Scientist: The target is the DUF4145 domain-containing protein from Coxiella burnetii.

Target sequence: MKRKKDKVDVDKIQQTIEFYIDQAEKCASHGLYFSACVTYGAALEGMLLSFFLCNLTDDDEMPSLQEVRSVDLYSMIEECVSNNVFNQSKIIPGIQSNLIHDIREIRNLIHPSRRAYFCKKIDRNMYAKVKNTFDDIAEHLFYWMTGDCEIE

Starting minibinder: MKIVAYFFIAVRKFKVARQIKKLGEEKLEDQMEEVKKLLAEFAKKGGDKESLKKVLDKLEELSKILDDNPDGLSKKNIKEIEKIIKEIKKILKS

Here is the predicted structure of the unmutated complex.
Amino acid sequence: MKRKKDKVDVDKIQQTIEFYIDQAEKCASHGLYFSACVTYGAALEGMLLSFFLCNLTDDDEMPSLQEVRSVDLYSMIEECVSNNVFNQSKIIPGIQSNLIHDIREIRNLIHPSRRAYFCKKIDRNMYAKVKNTFDDIAEHLFYWMTGDCEIE
Amino acid sequence: MKIVAYFFIAVRKFKVARQIKKLGEEKLEDQMEEVKKLLAEFAKKGGDKESLKKVLDKLEELSKILDDNPDGLSKKNIKEIEKIIKEIKKILKS
């Protein structure tokens, strides 16, 4: 069997998502809502990446670390939108893609040039909105993976 | 946090199912499809966090057996996996 040293490991990504969620919740519990929201944005990136990796087909089609690191959050959101991942559930209402991109834009505030010109306050209300959207995304991905995606 | 745990279970179940499919174990593949359906039903009725933790632990046990036997499963392995799957189904039906 060939070595897998350059293949991405889904379990490591899941552990990282868990770490980010825990960190975001700790930040929020201390009123650090900017850090909480940015960290949820990073967790979203990991969550979508895990979703795509788990929808790969058979054999050794796991991407390399280089290939994974070249995939950006914008592209993953748009791929989900184009496949109606967030609008095909029969159990829960759809998610408007602009709400998901709002999280991406908040995550991008780690870049000082974006942060310095961001006009909205990232407060408890923004944190609640980000967390609720994140949880809704997770729910849609879950139903997609477990059967709701077979609409009809 | 509870809904994200369902996503994590789905990811681990998918990894296990992929490993089983690569080994060509058709009966086990069918059993994992049943787990998928039961998991969705369990989520709709608001299954408890303790049950989710038990399911995650059982899927990890399953994954270890598969990781240790990448080229094929013995009859003992298959019986062990079937037992674990039965336990998962029991938790999800409760």

Colleague: All structures and outcomes here are computed predictions of the interface, with no measurements behind them.

Scientist: The first candidate is V11A+L39K. Binder Val11, in helix 1, touches target Gln14, Cys54 and Met145, while binder Leu39, in helix 2, rests against target Phe142. What happens?

Colleague: The pair is predicted to destabilize the complex severely, so the starting design remains our baseline. The binder can no longer be placed reliably. Alanine may leave a gap, and lysine may bring a charge against an aromatic ring, but their effects can't be separated.

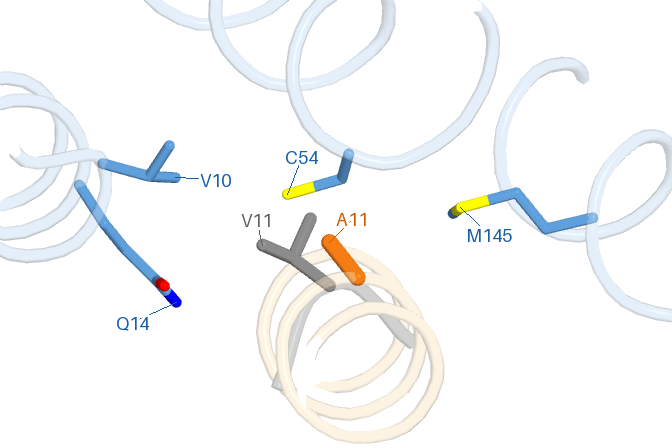
V11A near target Val10, Gln14, Cys54 and Met145, with the old side chain gray, the new one orange and target residues blue. Only one of the repeated predictions is pictured each time, with dashes for its possible hydrogen bonds; the text follows the consensus of the predictions, so the two can differ.

Scientist: What about V11I alone, adding a carbon among target Gln14, Cys54 and Met145?

Colleague: Predicted stability is essentially unchanged, and valine stays. Isoleucine reaches the same neighbors, which suggests there is room for the extra carbon but little to gain from it.

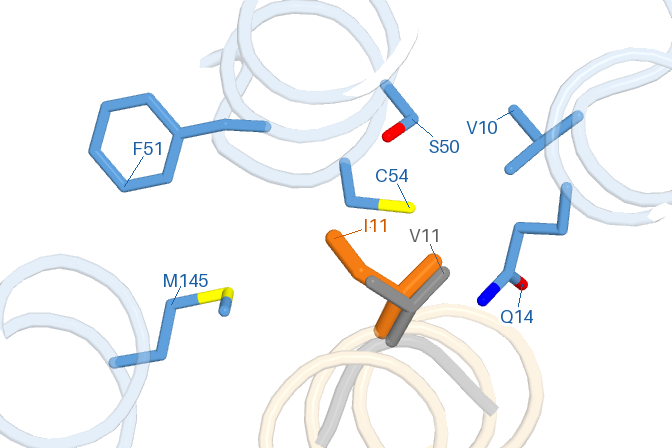
V11I among target residues including Gln14, Cys54 and Met145.

Scientist: V11H+K44G changes that valine again, along with binder Lys44, which meets target Ile91 from helix 2. How does it fare?

Colleague: It is predicted to destabilize the complex greatly and is dropped. No dependable bound arrangement emerges. A polar ring might fit the valine's site poorly, and glycine might loosen helix 2, so either could be responsible.

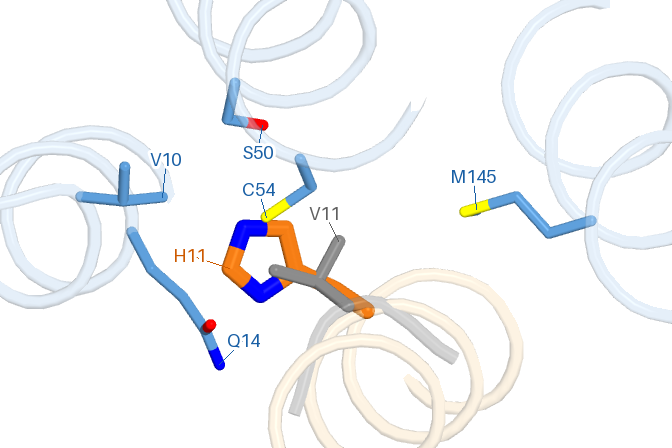
V11H beside target Gln14, Ser50, Cys54 and Met145.

Scientist: Next is I3Y+R18K, both in helix 1. Binder Ile3 lies against target Asp135 and Glu139, and binder Arg18 hydrogen-bonds to the backbone of target Thr57.

Colleague: Together they are predicted to stabilize the complex, and this becomes the baseline. Binder Tyr3 keeps isoleucine's neighbors, adds target Ala138 and makes a backbone hydrogen bond to Asp135. Binder Lys18 bonds to the target backbone at Leu53, Cys54 and Leu56. Binder Met1 also trades target Ile21 for Tyr40, Lys131 and Phe134. Either end of the helix may be better seated, so this candidate can't assign the credit.

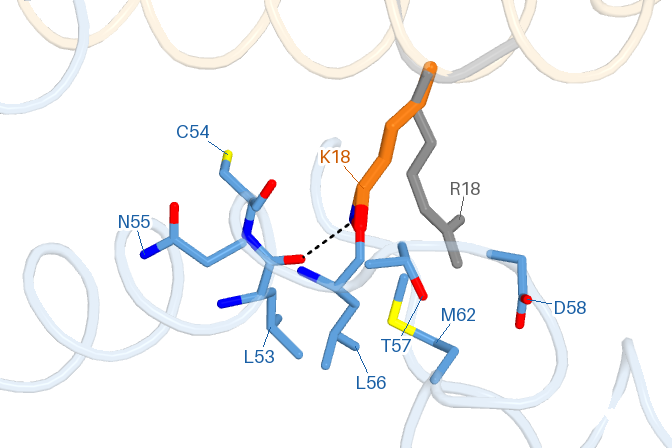
R18K with target Leu53, Cys54, Leu56 and Thr57.

Scientist: And K2G+Y6H? Binder Lys2, in the opening loop, has a backbone hydrogen bond to target Asp135, and binder Tyr6, in helix 1, leans on target Phe142.

Colleague: The prediction is a destabilized complex, so neither is kept. Binder His6 still meets Phe142, but Gly2 has no lasting contact, and Met1 loses target Tyr40, Phe134 and Asp135. Glycine may make the loop too mobile, or the smaller ring may cover Phe142 less well.

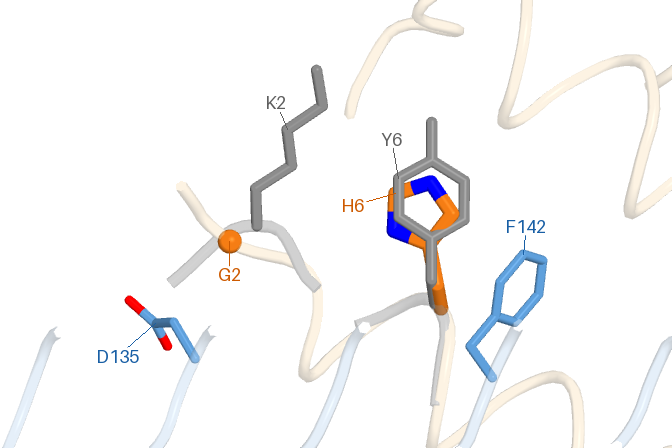
K2G+Y6H with target Asp135 and Phe142.

Scientist: Binder Ala43, in helix 2, also touches target Phe142. What does A43K do?

Colleague: It is predicted to destabilize the complex, and alanine stays. The lysine keeps Phe142 and gains a salt bridge to target Glu139 and a hydrogen bond to Tyr143, while binder Lys2 loses its bond to target Asp135. Perhaps confining a long, charged side chain costs more than the new bonds repay.

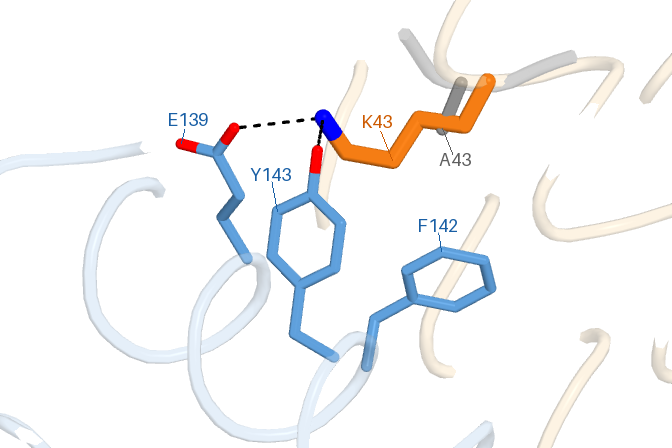
A43K beside target Glu139, Phe142 and Tyr143.

Scientist: How about A10Y? That helix 1 alanine sits against target Phe142 and Met145.

Colleague: The baseline holds, because this is predicted to destabilize the complex. Binder Tyr10 contacts target Met145 and Thr146 and hydrogen-bonds to the Met145 backbone, but leaves Phe142. Binder Tyr3 shifts from target Asp135 toward Phe142 and Tyr143. The large ring may be nudging the helix out of position.

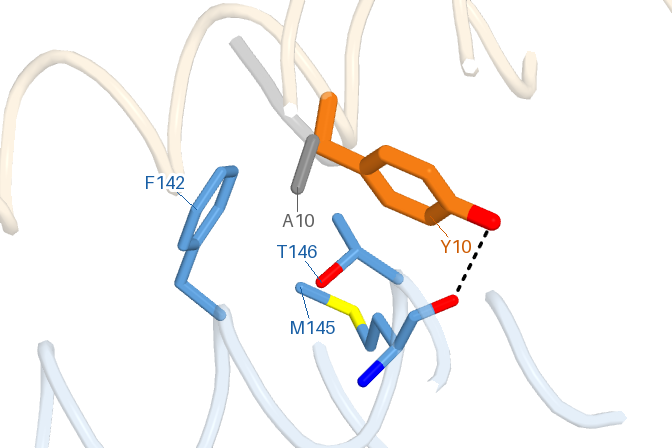
A10Y with target Phe142, Met145 and Thr146.

Scientist: Further along helix 1, binder Phe14 touches target Cys54 and Met145. What comes of F14V?

Colleague: Valine is predicted to stabilize the complex and joins the baseline. It keeps both neighbors, while binder Phe7 loses contact with target Phe51. The contacts don't explain the gain, though a compact side chain may fit more easily here.

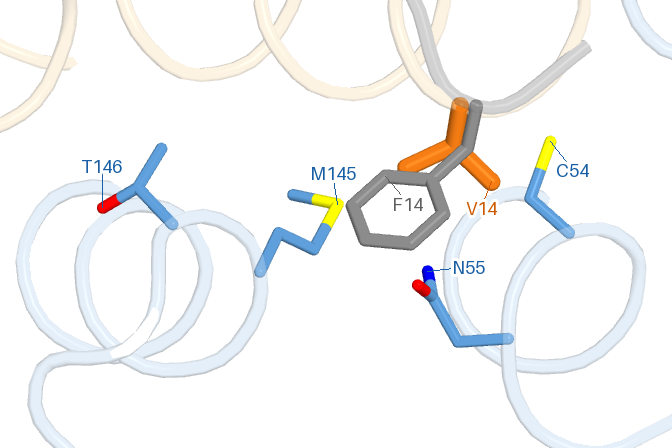
F14V near target Cys54, Asn55, Met145 and Thr146.

Scientist: Y3I restores the original isoleucine. Binder Tyr3 currently touches target Asp135, Ala138 and Glu139, with a backbone hydrogen bond to Asp135 and a hydrogen bond to Glu139. What follows?

Colleague: Reverting is predicted to destabilize the complex, so tyrosine is retained. Isoleucine still touches Asp135 and Glu139, but Ala138 and the hydrogen bonds are lost, and binder Met1 leaves target Tyr40, Lys131 and Phe134. This isolates a benefit of tyrosine, which probably suits the acidic surface by combining a broad ring with a hydroxyl.

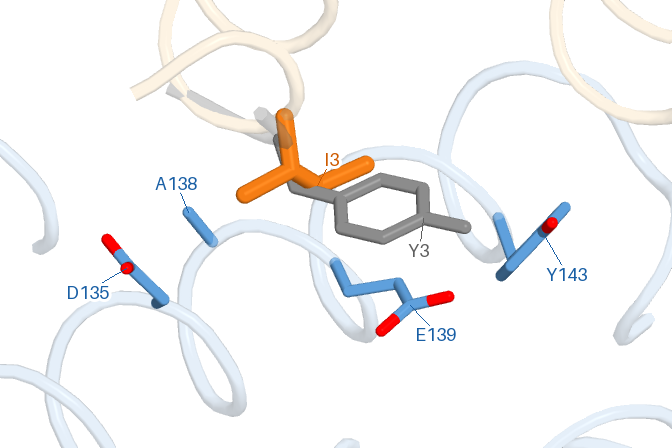
Y3I beside target Asp135, Ala138, Glu139 and Tyr143.

Scientist: Next door, binder Val4 nestles against target Ile21 and Phe134, with a backbone hydrogen bond to Asp135. What about V4S?

Colleague: A large destabilization of the complex is predicted, and the mutation is discarded. Serine only grazes target Ile21 and Ala138. Binder Met1 loses target Tyr40, Lys131 and Phe134, although binder Lys18 picks up target Asp59. A small polar group probably can't fill the hydrophobic site that anchors this end of the helix.

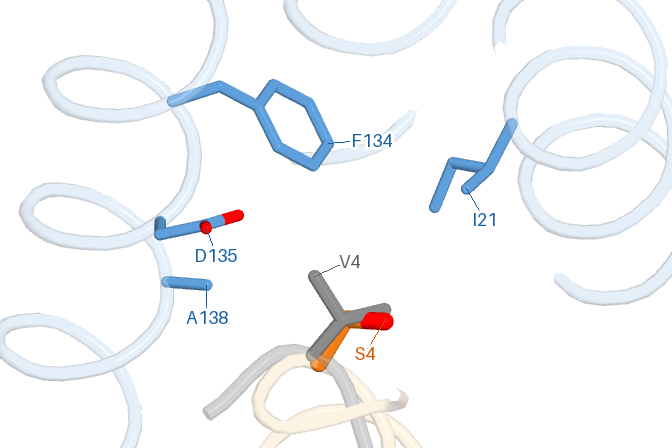
V4S with target Ile21, Phe134, Asp135 and Ala138.

Scientist: Binder Lys13, in helix 1, just brushes target Met145. How does K13M compare?

Colleague: It is predicted to stabilize the complex and is carried forward. Methionine makes only light contact with target Met145 and Thr146, so contacts explain little. An uncharged, helix-friendly side chain may suit the rim of this nonpolar patch.

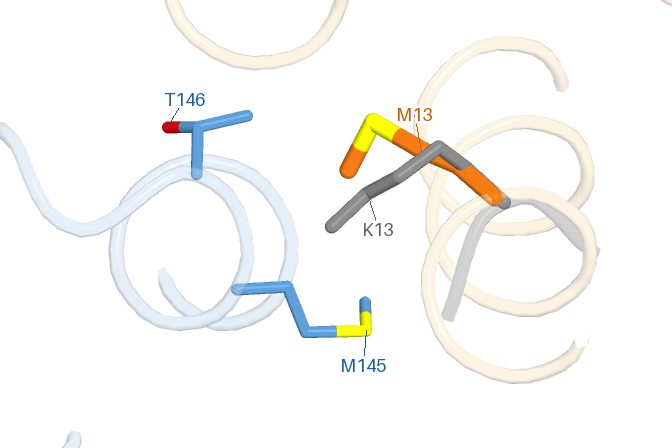
K13M near target Met145 and Thr146.

Scientist: K15E reverses a charge in helix 1, where binder Lys15 forms a salt bridge with target Asp11. What is the result?

Colleague: The complex is predicted to be about as stable as before, so the baseline keeps lysine. Glutamate gives up the bridge but touches target Val10 and Cys54. Elsewhere, binder Lys18 bonds to the backbone of target Leu53, and target Asp148 gains a contact with binder Ala40 and a salt bridge with binder Lys44. These may offset the loss, or the original bridge may matter little.

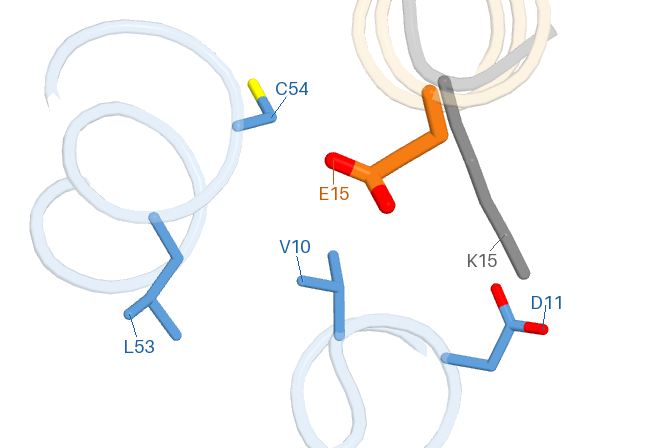
K15E with target Val10, Asp11, Leu53 and Cys54.

Scientist: In the baseline, binder Lys18 hydrogen-bonds to the target backbone at Cys54 and Thr57. What does K18V bring?

Colleague: The mutation is predicted to stabilize the complex, giving a new baseline. Valine forgoes those bonds and rests against Asn55 and Thr57 in the target's loop. Binder Val14 gains target Asn55, and binder Lys15 gains target Val10 and Cys54, while binder Val11 loses Cys54. A short side chain may let the helix settle against the loop, outweighing bonds from a flexible lysine.

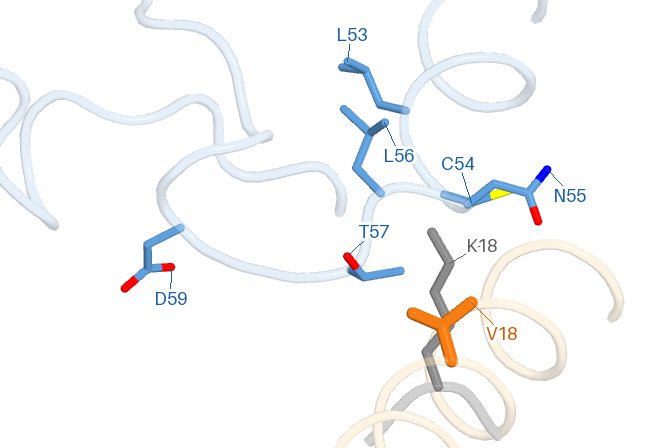
K18V beside target Cys54, Asn55, Leu56 and Thr57.

Scientist: What does Y3I do on this baseline? Binder Tyr3 still touches target Ala138 and hydrogen-bonds with Asp135 and Glu139.

Colleague: Again it is predicted to destabilize the complex, and tyrosine stays. Isoleucine meets Asp135 and Glu139 without hydrogen bonds. Binder Met1 loses target Tyr40 and Phe134, and binder Lys2 loses its bond to Asp135, supporting the idea that tyrosine helps position the opening loop.

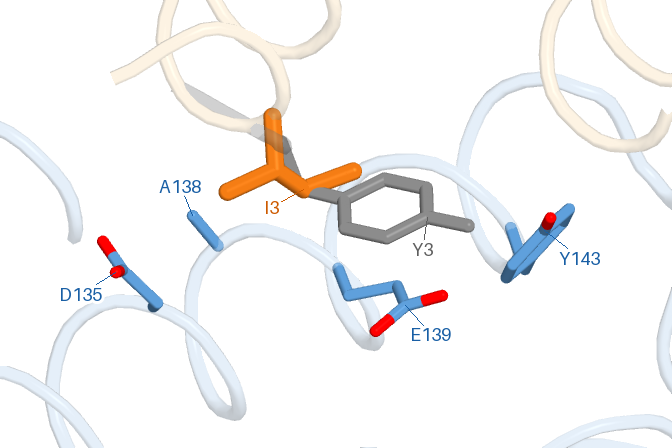
Y3I with target Asp135, Ala138, Glu139 and Tyr143.

Scientist: And L39M, where the helix 2 leucine lies against target Phe142?

Colleague: Predicted stability hardly moves, so leucine remains. Methionine keeps the Phe142 contact, while binder Met13 and Ala40 lose touch with target Thr146. Either nonpolar side chain seems able to cover the ring.

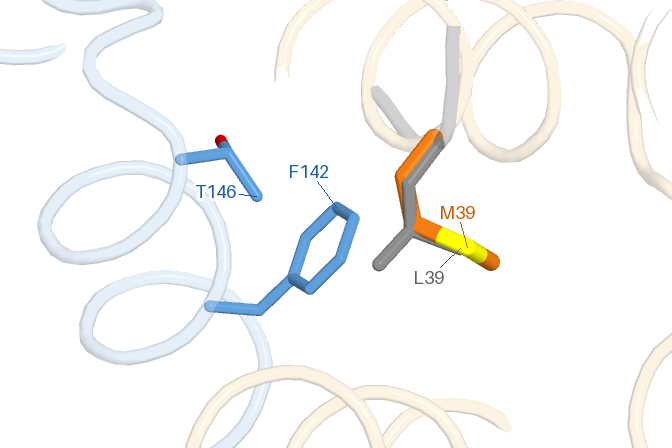
L39M near target Phe142 and Thr146.

Scientist: Which design is best overall?

Colleague: The one carrying I3Y+K13M+F14V+R18V, with position 18 reached by way of lysine. Together these mutations are predicted to stabilize the complex greatly relative to the start.

Final sequence: MKYVAYFFIAVRMVKVAVQIKKLGEEKLEDQMEEVKKLLAEFAKKGGDKESLKKVLDKLEELSKILDDNPDGLSKKNIKEIEKIIKEIKKILKS

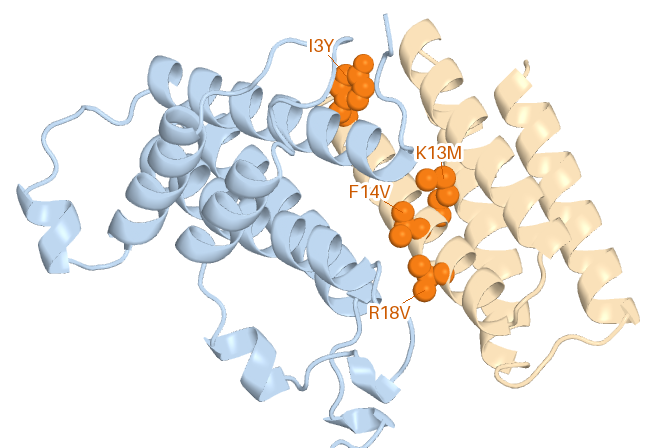
The whole final complex, with the target pale blue, the binder pale orange and side chains that differ from the start as orange spheres.

Scientist: So what does this target want from a binder?

Colleague: The predictions favor a largely hydrophobic face on helix 1, with side chains sized to each site. Binder position 4 favors valine over serine against target Ile21 and Phe134, and position 3 favors tyrosine beside target Asp135 and Glu139. Compact residues suit the stretch along target Met145 and Cys54 to Thr57: alanine at binder position 10, valine or isoleucine at 11, and valine at 14 and 18, with methionine at the edge at 13. Binder Phe7 meets target Met47, Leu141 and Met145, and binder Phe8 meets target Gln14, Ile17 and Glu18, though neither is varied here.

From helix 2, the predictions favor covering target Phe142 with leucine or methionine at 39 and alanine at 43. They disfavor serine at 4, tyrosine at 10 and lysine at 43, even though the latter two make new polar bonds. V11A+L39K, V11H+K44G and K2G+Y6H are also disfavored, but that evidence applies only to the pairs.